# Side-chain substitutions in a minibinder against an isochorismatase-like protein

The starting design was an 88-residue minibinder that rested three strands and a loop against an isochorismatase-like domain-containing protein from Thermoactinomycetaceae. All structures and binding outcomes were computational estimates, and none was measured.

Target sequence: MKDRLAFWEYIDHVVSDLRTVSLPEVIEEAGGVDRVHLVLVDILRGFCAEGPLASARVNEVVQPVRGLADQLLEHGMPDQNLIFLQDSHQEKDPEFNAFPPHCVKGTDEAKVMEPLRPLLERQGVQLFLKNATNGMFGSRNDGQRFHEQVEERLQQGKAAFIVVGDCTDLCIYQNAMGIRLLANQLQADTRVIVSRRHTRTYHMSVEDAREMGAMAHDGDLMDELFLYHMKLNGIDVVQDIALHDREAL

Starting binder sequence: SVKITVDEDGNRILEGTVEGKPVVAKLSKEDYERMKADASPGAKPTSDAVVYEDMEDPDYYILQMTFLYKKDGKPMNKVKQYKVPRER

Structure prediction before any mutation:
Amino acid sequence: MKDRLAFWEYIDHVVSDLRTVSLPEVIEEAGGVDRVHLVLVDILRGFCAEGPLASARVNEVVQPVRGLADQLLEHGMPDQNLIFLQDSHQEKDPEFNAFPPHCVKGTDEAKVMEPLRPLLERQGVQLFLKNATNGMFGSRNDGQRFHEQVEERLQQGKAAFIVVGDCTDLCIYQNAMGIRLLANQLQADTRVIVSRRHTRTYHMSVEDAREMGAMAHDGDLMDELFLYHMKLNGIDVVQDIALHDREAL
Amino acid sequence: SVKITVDEDGNRILEGTVEGKPVVAKLSKEDYERMKADASPGAKPTSDAVVYEDMEDPDYYILQMTFLYKKDGKPMNKVKQYKVPRER
């Protein structure tokens, strides 16, 4: 048991010591802002505001993500590099064997959080709908699958993908890994970035879980473990993406 | 995460972490009851909560809490945001 405790202490140190990168650095390393892609995963009312899976911890990403999106756009990122990847379920989707029904198409839960809605009104913005945690198989309204669009962008040259939203150990993990592994298969020169400040998972204590007949879920532990695991897999996991190189003065 | 305890006057003591540092905030009994009523009839707070600095007002924290309630017999969560004075 000492080895398990030592491993948790080690992971906590690794995650606590993650470096902060600057947005200008990310843009430069990608070869220009037109090569930077922001993938916004499941920043929906059903996860952030109200519904059986809504979480105050998850809501914490909304403002940082809007700030990051605004700064990328201000630097000249094309609208088509804003990519929403999000749940749109039917009532009887198989995922509901594991999760309570949530984010059903046409419901309030399936709406993007209000601070991000203006981004969806931009003409070139991309929207992929998924019914599972791994959204590489999700689709746009014309039938293009998300993995096909990622492949097209990887084949255009050097790229960066910043994956933001929720939940760290579920949809963020699945889709950051999906992009990283597709890039590996294609031998693409690509950076996949996950920022600790721009991803969160929910929390359910052991006490609450026992009372509800649900599975407990330690939000801090799962955030740290899956950030560490993404880092192990070659994802560039950072503490934060600073919007400027220096804010003082 | 945020831990909530009750003092002898019915005030809620909120213990959490802001950027790795421990913080203590105090919520009056009246404000706490208003927060519960605002969320939903019969709602109760859950362990899913966060506290962070109000960047626009340094005398306050922002508290976000997840409340559990029932709608048509199904458990539901509602997230609410509040300004809470810093503990003196």

The binder's sixth strand ran along the target, with backbone hydrogen bonds joining binder Asn77 to target Gly51 and binder Val79 to target Ala49. Val79 also packed against target Cys48, Ala49 and Ala54 to Ala56. On the fifth strand, Gln64 hydrogen-bonded to target Asn59, Thr66 bonded to the backbone of target Ala56, and Leu68 lay against target Met212. In the loop, Ser47 bonded to target Ser205 and Asp208, and Asp48 to target Ser55 and nearby backbone. Each round was built on, and compared with, the best design so far, termed the incumbent.

## The periphery and the sixth strand

Round 1 introduced Ala43Ser, with which binding was likely to be comparable. Neither side chain made steady contact with the target, so the added hydroxyl had no evident partner there. The starting design remained the incumbent.

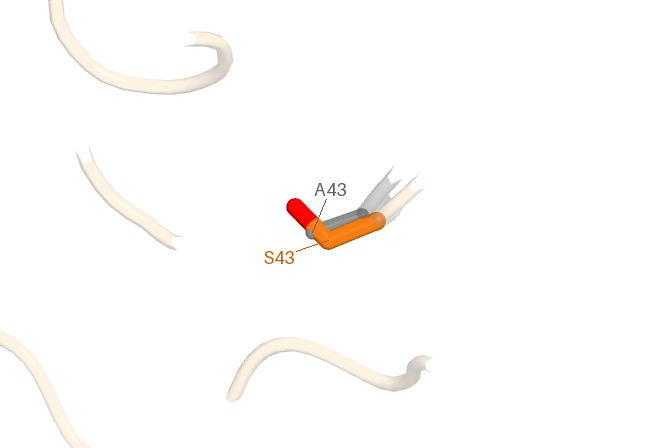
Ala43Ser, with no target residue near enough to draw; close-ups show old side chains in gray, new ones in orange and target residues in blue. In every panel, a dashed line is a polar contact in that particular model; a bond that most other predictions lack is treated as absent in the text.

Owing to Arg12Pro in round 2, the complex was predicted to strengthen. This second-strand position had no lasting target contact before or after, but binder Tyr52 now packed against target Glu60, and binder Met55 against target Gln63 and Pro64. Proline restricts the backbone and may have altered how the binder presented these residues. Arg12Pro was carried forward.

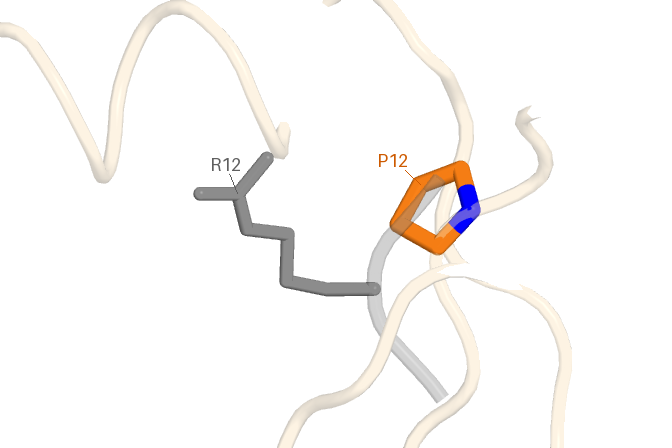
Arg12Pro, with the old binder laid onto the new pose and no target residue near enough to draw.

In round 3, the Thr5Ser and Asn77Lys variant was set against the incumbent, and its predicted binding was superior. Position 5, on the first strand, stayed clear of the target. Lys77 kept the backbone bond to target Gly51 but lost asparagine's contacts with target Pro52 and Ala54. Binder Asp48 also stopped packing on target Arg57, and Gln64 lost its bond to target Asn59. These losses did not explain the improvement. Both substitutions were kept.

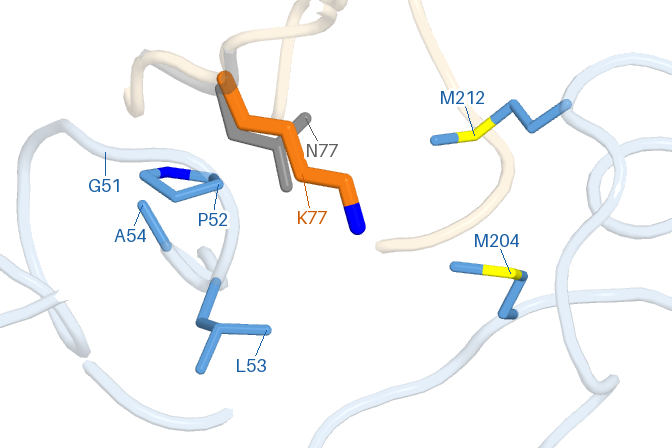
Asn77Lys beside target Gly51, Pro52, Leu53 and Ala54.

The round 4 binder, bearing Ala43Ser and Lys77Asn, was expected to engage the target about as tightly as the incumbent did. Ser43 again found no partner, while Asn77 recovered its hydrogen bonds to the backbone of target Pro52 and Ala54. Those bonds brought no apparent advantage, suggesting that the backbone pairing shared by both residues mattered more. Neither substitution was retained.

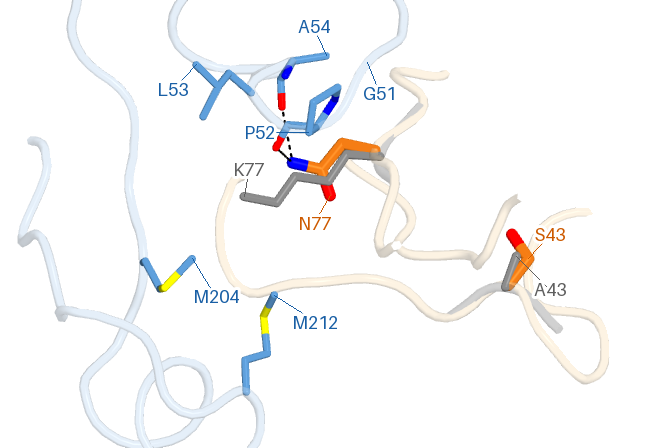
Lys77Asn and Ala43Ser, with target Gly51, Pro52 and Ala54 among the residues drawn.

## The flanks of the interface

With Asp54Glu and Leu68Phe in round 5, binding was likely to be far poorer. Binder Asp54 had hydrogen-bonded from its loop to target Gln63, and Leu68 had packed on target Met212. Both replacements were larger and may have fitted badly, but the variant could not be placed reliably on the target, so the cause remained open. It was discarded.

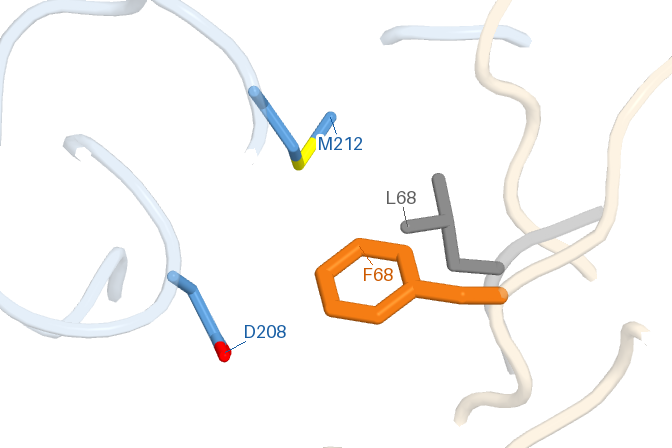
Leu68Phe near target Asp208 and Met212.

Owing to Pro75Tyr and Lys77Asp together in round 6, the modelled complex weakened. On the sixth strand, Pro75 had only grazed target Pro52, whereas Tyr75 reached target Met212. Asp77 kept the Gly51 bond and packed on target Ala54. At the other flank, however, binder Asp54 and Met55 lost their hydrogen bonds to target Gln63, which may have outweighed the new packing. The incumbent stood.

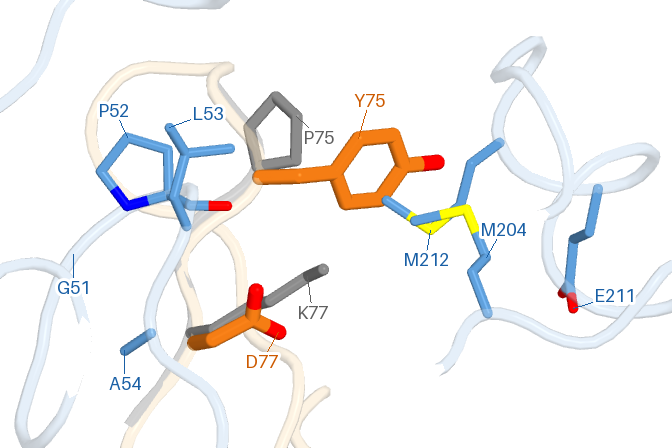
Lys77Asp and Pro75Tyr near target Gly51, Pro52, Ala54 and Met212.

When the Met65Lys variant of round 7 was set against the incumbent, its computed binding was essentially indistinguishable. Either side chain at this fifth-strand position only brushed target Ala56, probably leaving the new charge little to act on. The substitution was not adopted in this round.

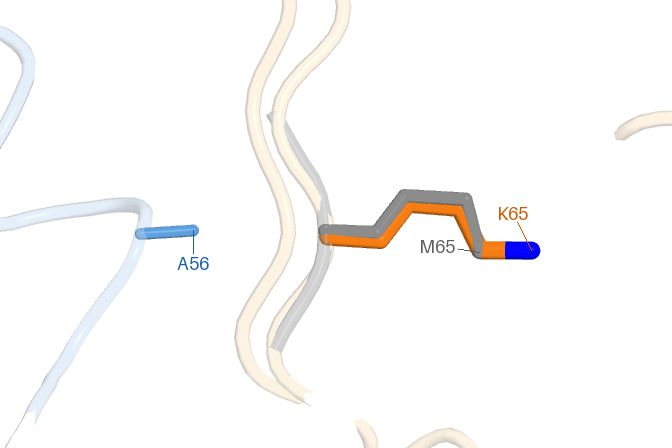
Met65Lys beside target Ala56.

The binder bearing Glu19Asp, Met55Tyr and Thr66Leu in round 8 was predicted to engage the target less tightly than the incumbent did. Loop position 19 made no steady contact in either form. The rigid ring of Tyr55 scarcely reached target Gln63, whereas flexible methionine had packed on Gln63 and Pro64 and bonded to Gln63 through its backbone. Leu66 packed on target Ala54 and Ser55 but lacked the hydroxyl for threonine's bond to Ala56. Either loss could have contributed, and the set was dropped.

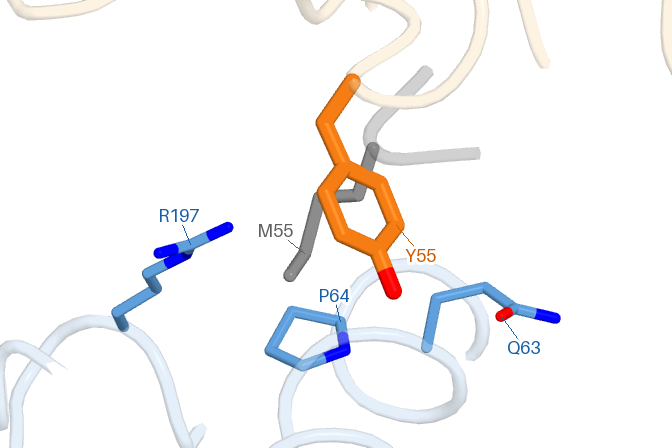
Met55Tyr near target Gln63, Pro64 and Arg197.

## The binder loop and the adjoining strands

Round 9 combined Ser47Arg, Thr66Lys and Lys78Arg, with which binding was likely to be much poorer. Ser47 and Thr66 had formed short-range hydrogen bonds, and Lys78, on the sixth strand, had rested on target Glu50. No dependable arrangement of the new complex emerged. Long, positively charged side chains may have crowded the sites of the small hydroxyl residues, but no single substitution could be blamed, and none was kept.

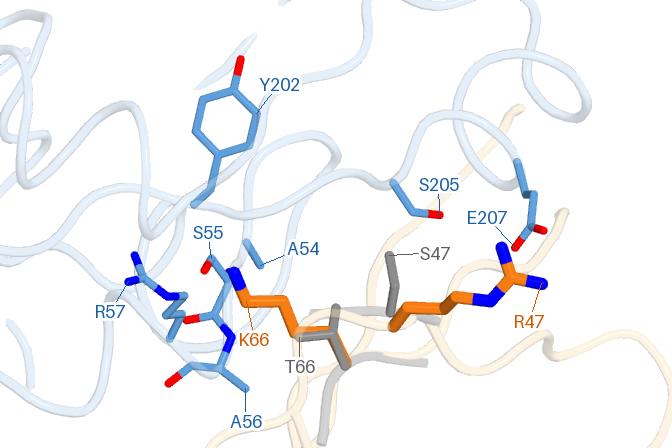
Ser47Arg and Thr66Lys laid onto the earlier design's pose, near target Ser55, Ala56, Arg57 and Ser205.

Owing to the pairing of Thr46Val and Lys77Ser in round 10, the complex was predicted to weaken greatly. Val46 lost threonine's marginal contact with target Asp208, while Ser77 kept the Gly51 bond and added one to the backbone of target Ala54. Binder Ser47 lost its bonds to target Ser205 and its backbone bond to Asp208, which now formed a salt bridge with binder Lys44. The loop appeared to have rearranged, although this did not establish the cause. The variant was rejected.

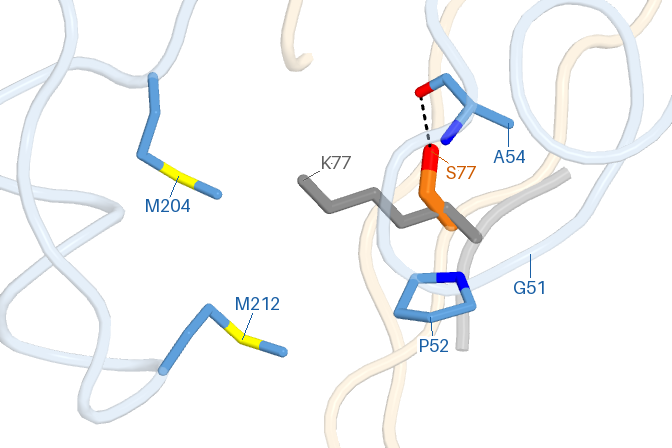
Lys77Ser beside target Gly51, Pro52 and Ala54.

In round 11, the variant with Asp31Val, Met65Lys and Lys77Asn was compared with the incumbent, and its modelled binding was superior. Position 31, in the binder's helix, remained off the interface, and Lys65 still only skimmed target Ala56. Asn77 regained its contacts with target Pro52 and Ala54, and binder Lys78 formed a salt bridge with target Glu50. Met65Lys and Lys77Asn had each appeared in neutral variants, so the gain may have reflected Asp31Val or the combination. All three were carried forward.

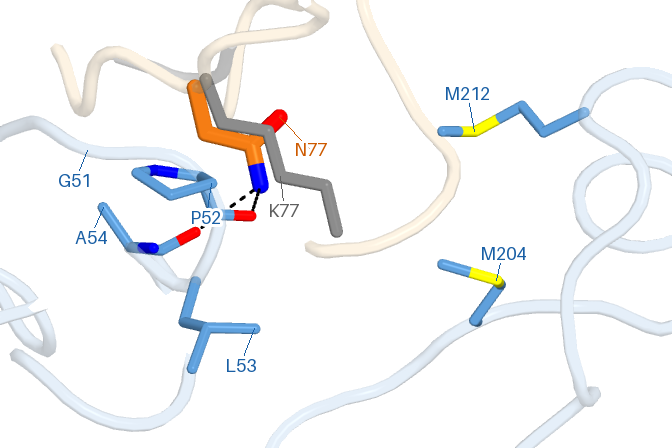
Lys77Asn beside target Gly51, Pro52, Leu53 and Ala54.

The round 12 binder, bearing Tyr52Phe, Leu68Gln and Asn77His, was expected to bind about as tightly as the new incumbent. Phe52, on the fourth strand, still packed on target Glu60, suggesting that the tyrosine hydroxyl was dispensable. Gln68 maintained the contact with target Met212, and His77 preserved most of asparagine's interactions. The incumbent was unchanged.

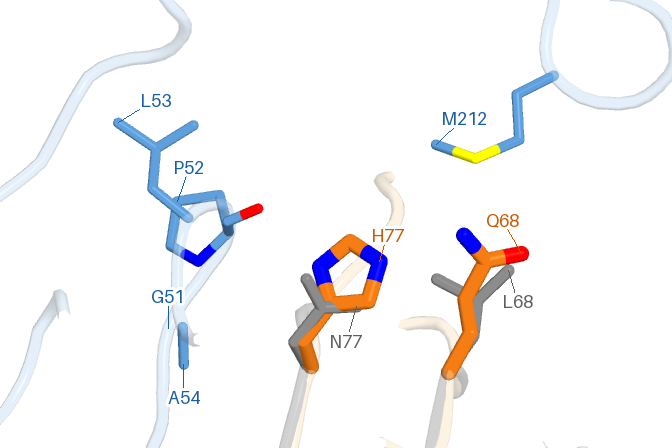
Asn77His and Leu68Gln near target Gly51, Pro52, Ala54 and Met212.

With Gln64Glu, Thr66Tyr and Asn77Lys in round 13, binding was likely to be far poorer. Glu64 still bonded to target Asn59 but lost its contacts with Ala56; unlike an amide, a carboxylate cannot donate a hydrogen bond. Tyr66 reached target Cys48, Ser55, Ala56 and Asn59, and Lys77 kept the Gly51 pairing. The binder shifted, losing the salt bridge from its Lys44 to target Glu211 and the bonds from its Ser47 to target Ser205. Lys77 had been tolerated earlier, so suspicion fell on the bulky ring or the new carboxylate. The set was discarded.

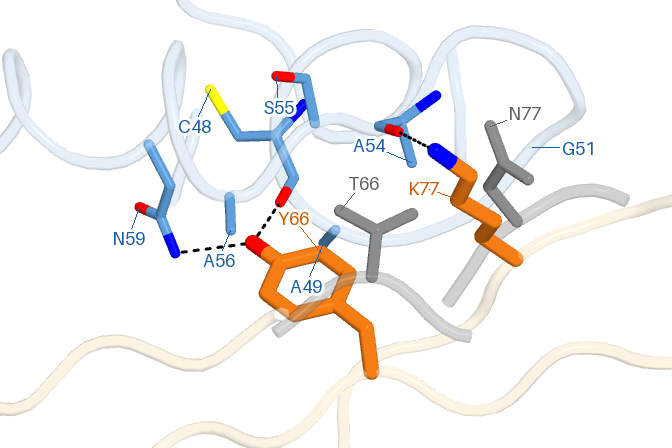
Asn77Lys and Thr66Tyr near target Cys48, Gly51, Ala54, Ala56 and Asn59.

Ile62Met, in round 14, left the predicted complex about as stable as before. Isoleucine at this fifth-strand position had made only a glancing contact with target Gln63, and methionine made no steady one, so little seemed to be at stake. Ile62 was retained.

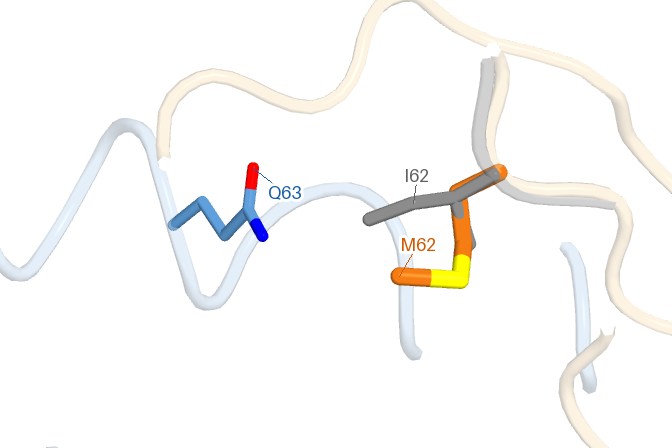
Ile62Met near target Gln63.

The Ser47Asp variant of round 15 was set against the incumbent, and its predicted binding was much the same. Asp47 gave up serine's hydrogen bonds and only grazed target His203 and Ser205. Meanwhile, binder Lys44 paired with target Asp208, Asp48 packed on target Arg57, and Pro75 on target Met212, perhaps in compensation. The substitution was not adopted, but it suggested that losing the Ser47 bonds did not by itself explain rounds 10 and 13.

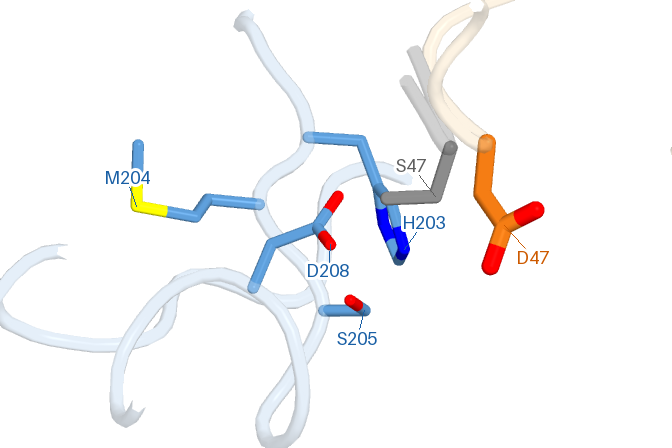
Ser47Asp near target His203, Met204, Ser205 and Asp208.

## The interface as a whole

The best design was that of round 11. Its interface was modelled with confidence, and its predicted binding was far better than that of the starting design. It differed by Thr5Ser, Arg12Pro, Asp31Val and Met65Lys, all at positions with little or no target contact.

Final binder sequence: SVKISVDEDGNPILEGTVEGKPVVAKLSKEVYERMKADASPGAKPTSDAVVYEDMEDPDYYILQKTFLYKKDGKPMNKVKQYKVPRER

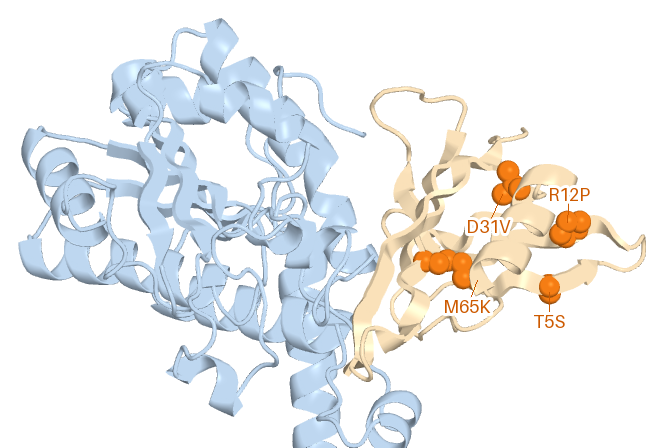
The whole final complex, with the target in pale blue, the binder in pale orange and side chains differing from the start as orange spheres.

The predictions favored a binder strand paired with target Ala49 and Gly51 through positions 79 and 77, with asparagine, lysine or histidine acceptable at 77. The best design also placed a compact hydrophobic Val79 against the target, Lys78 and Lys44 opposite target Glu50 and Glu211, and Asp48 among the hydrogen-bonding groups around target Ser55, although none of these was tested alone.

Near target Ala56 and Asn59, the favored designs kept a neutral amide at binder position 64 and a small hydroxyl at 66. Along the target helix bearing Glu60, Gln63 and Pro64, they used an aromatic ring at 52, aspartate at 54 and flexible methionine at 55. Leucine or glutamine served at 68, and serine or aspartate at 47. The predictions disfavored variants with larger side chains at 66, arginine at 47, an aromatic ring at 55, 68 or 75, or valine at 46, though each was tried only alongside other substitutions. Overall, they favored preserving this close fit while varying the positions around it.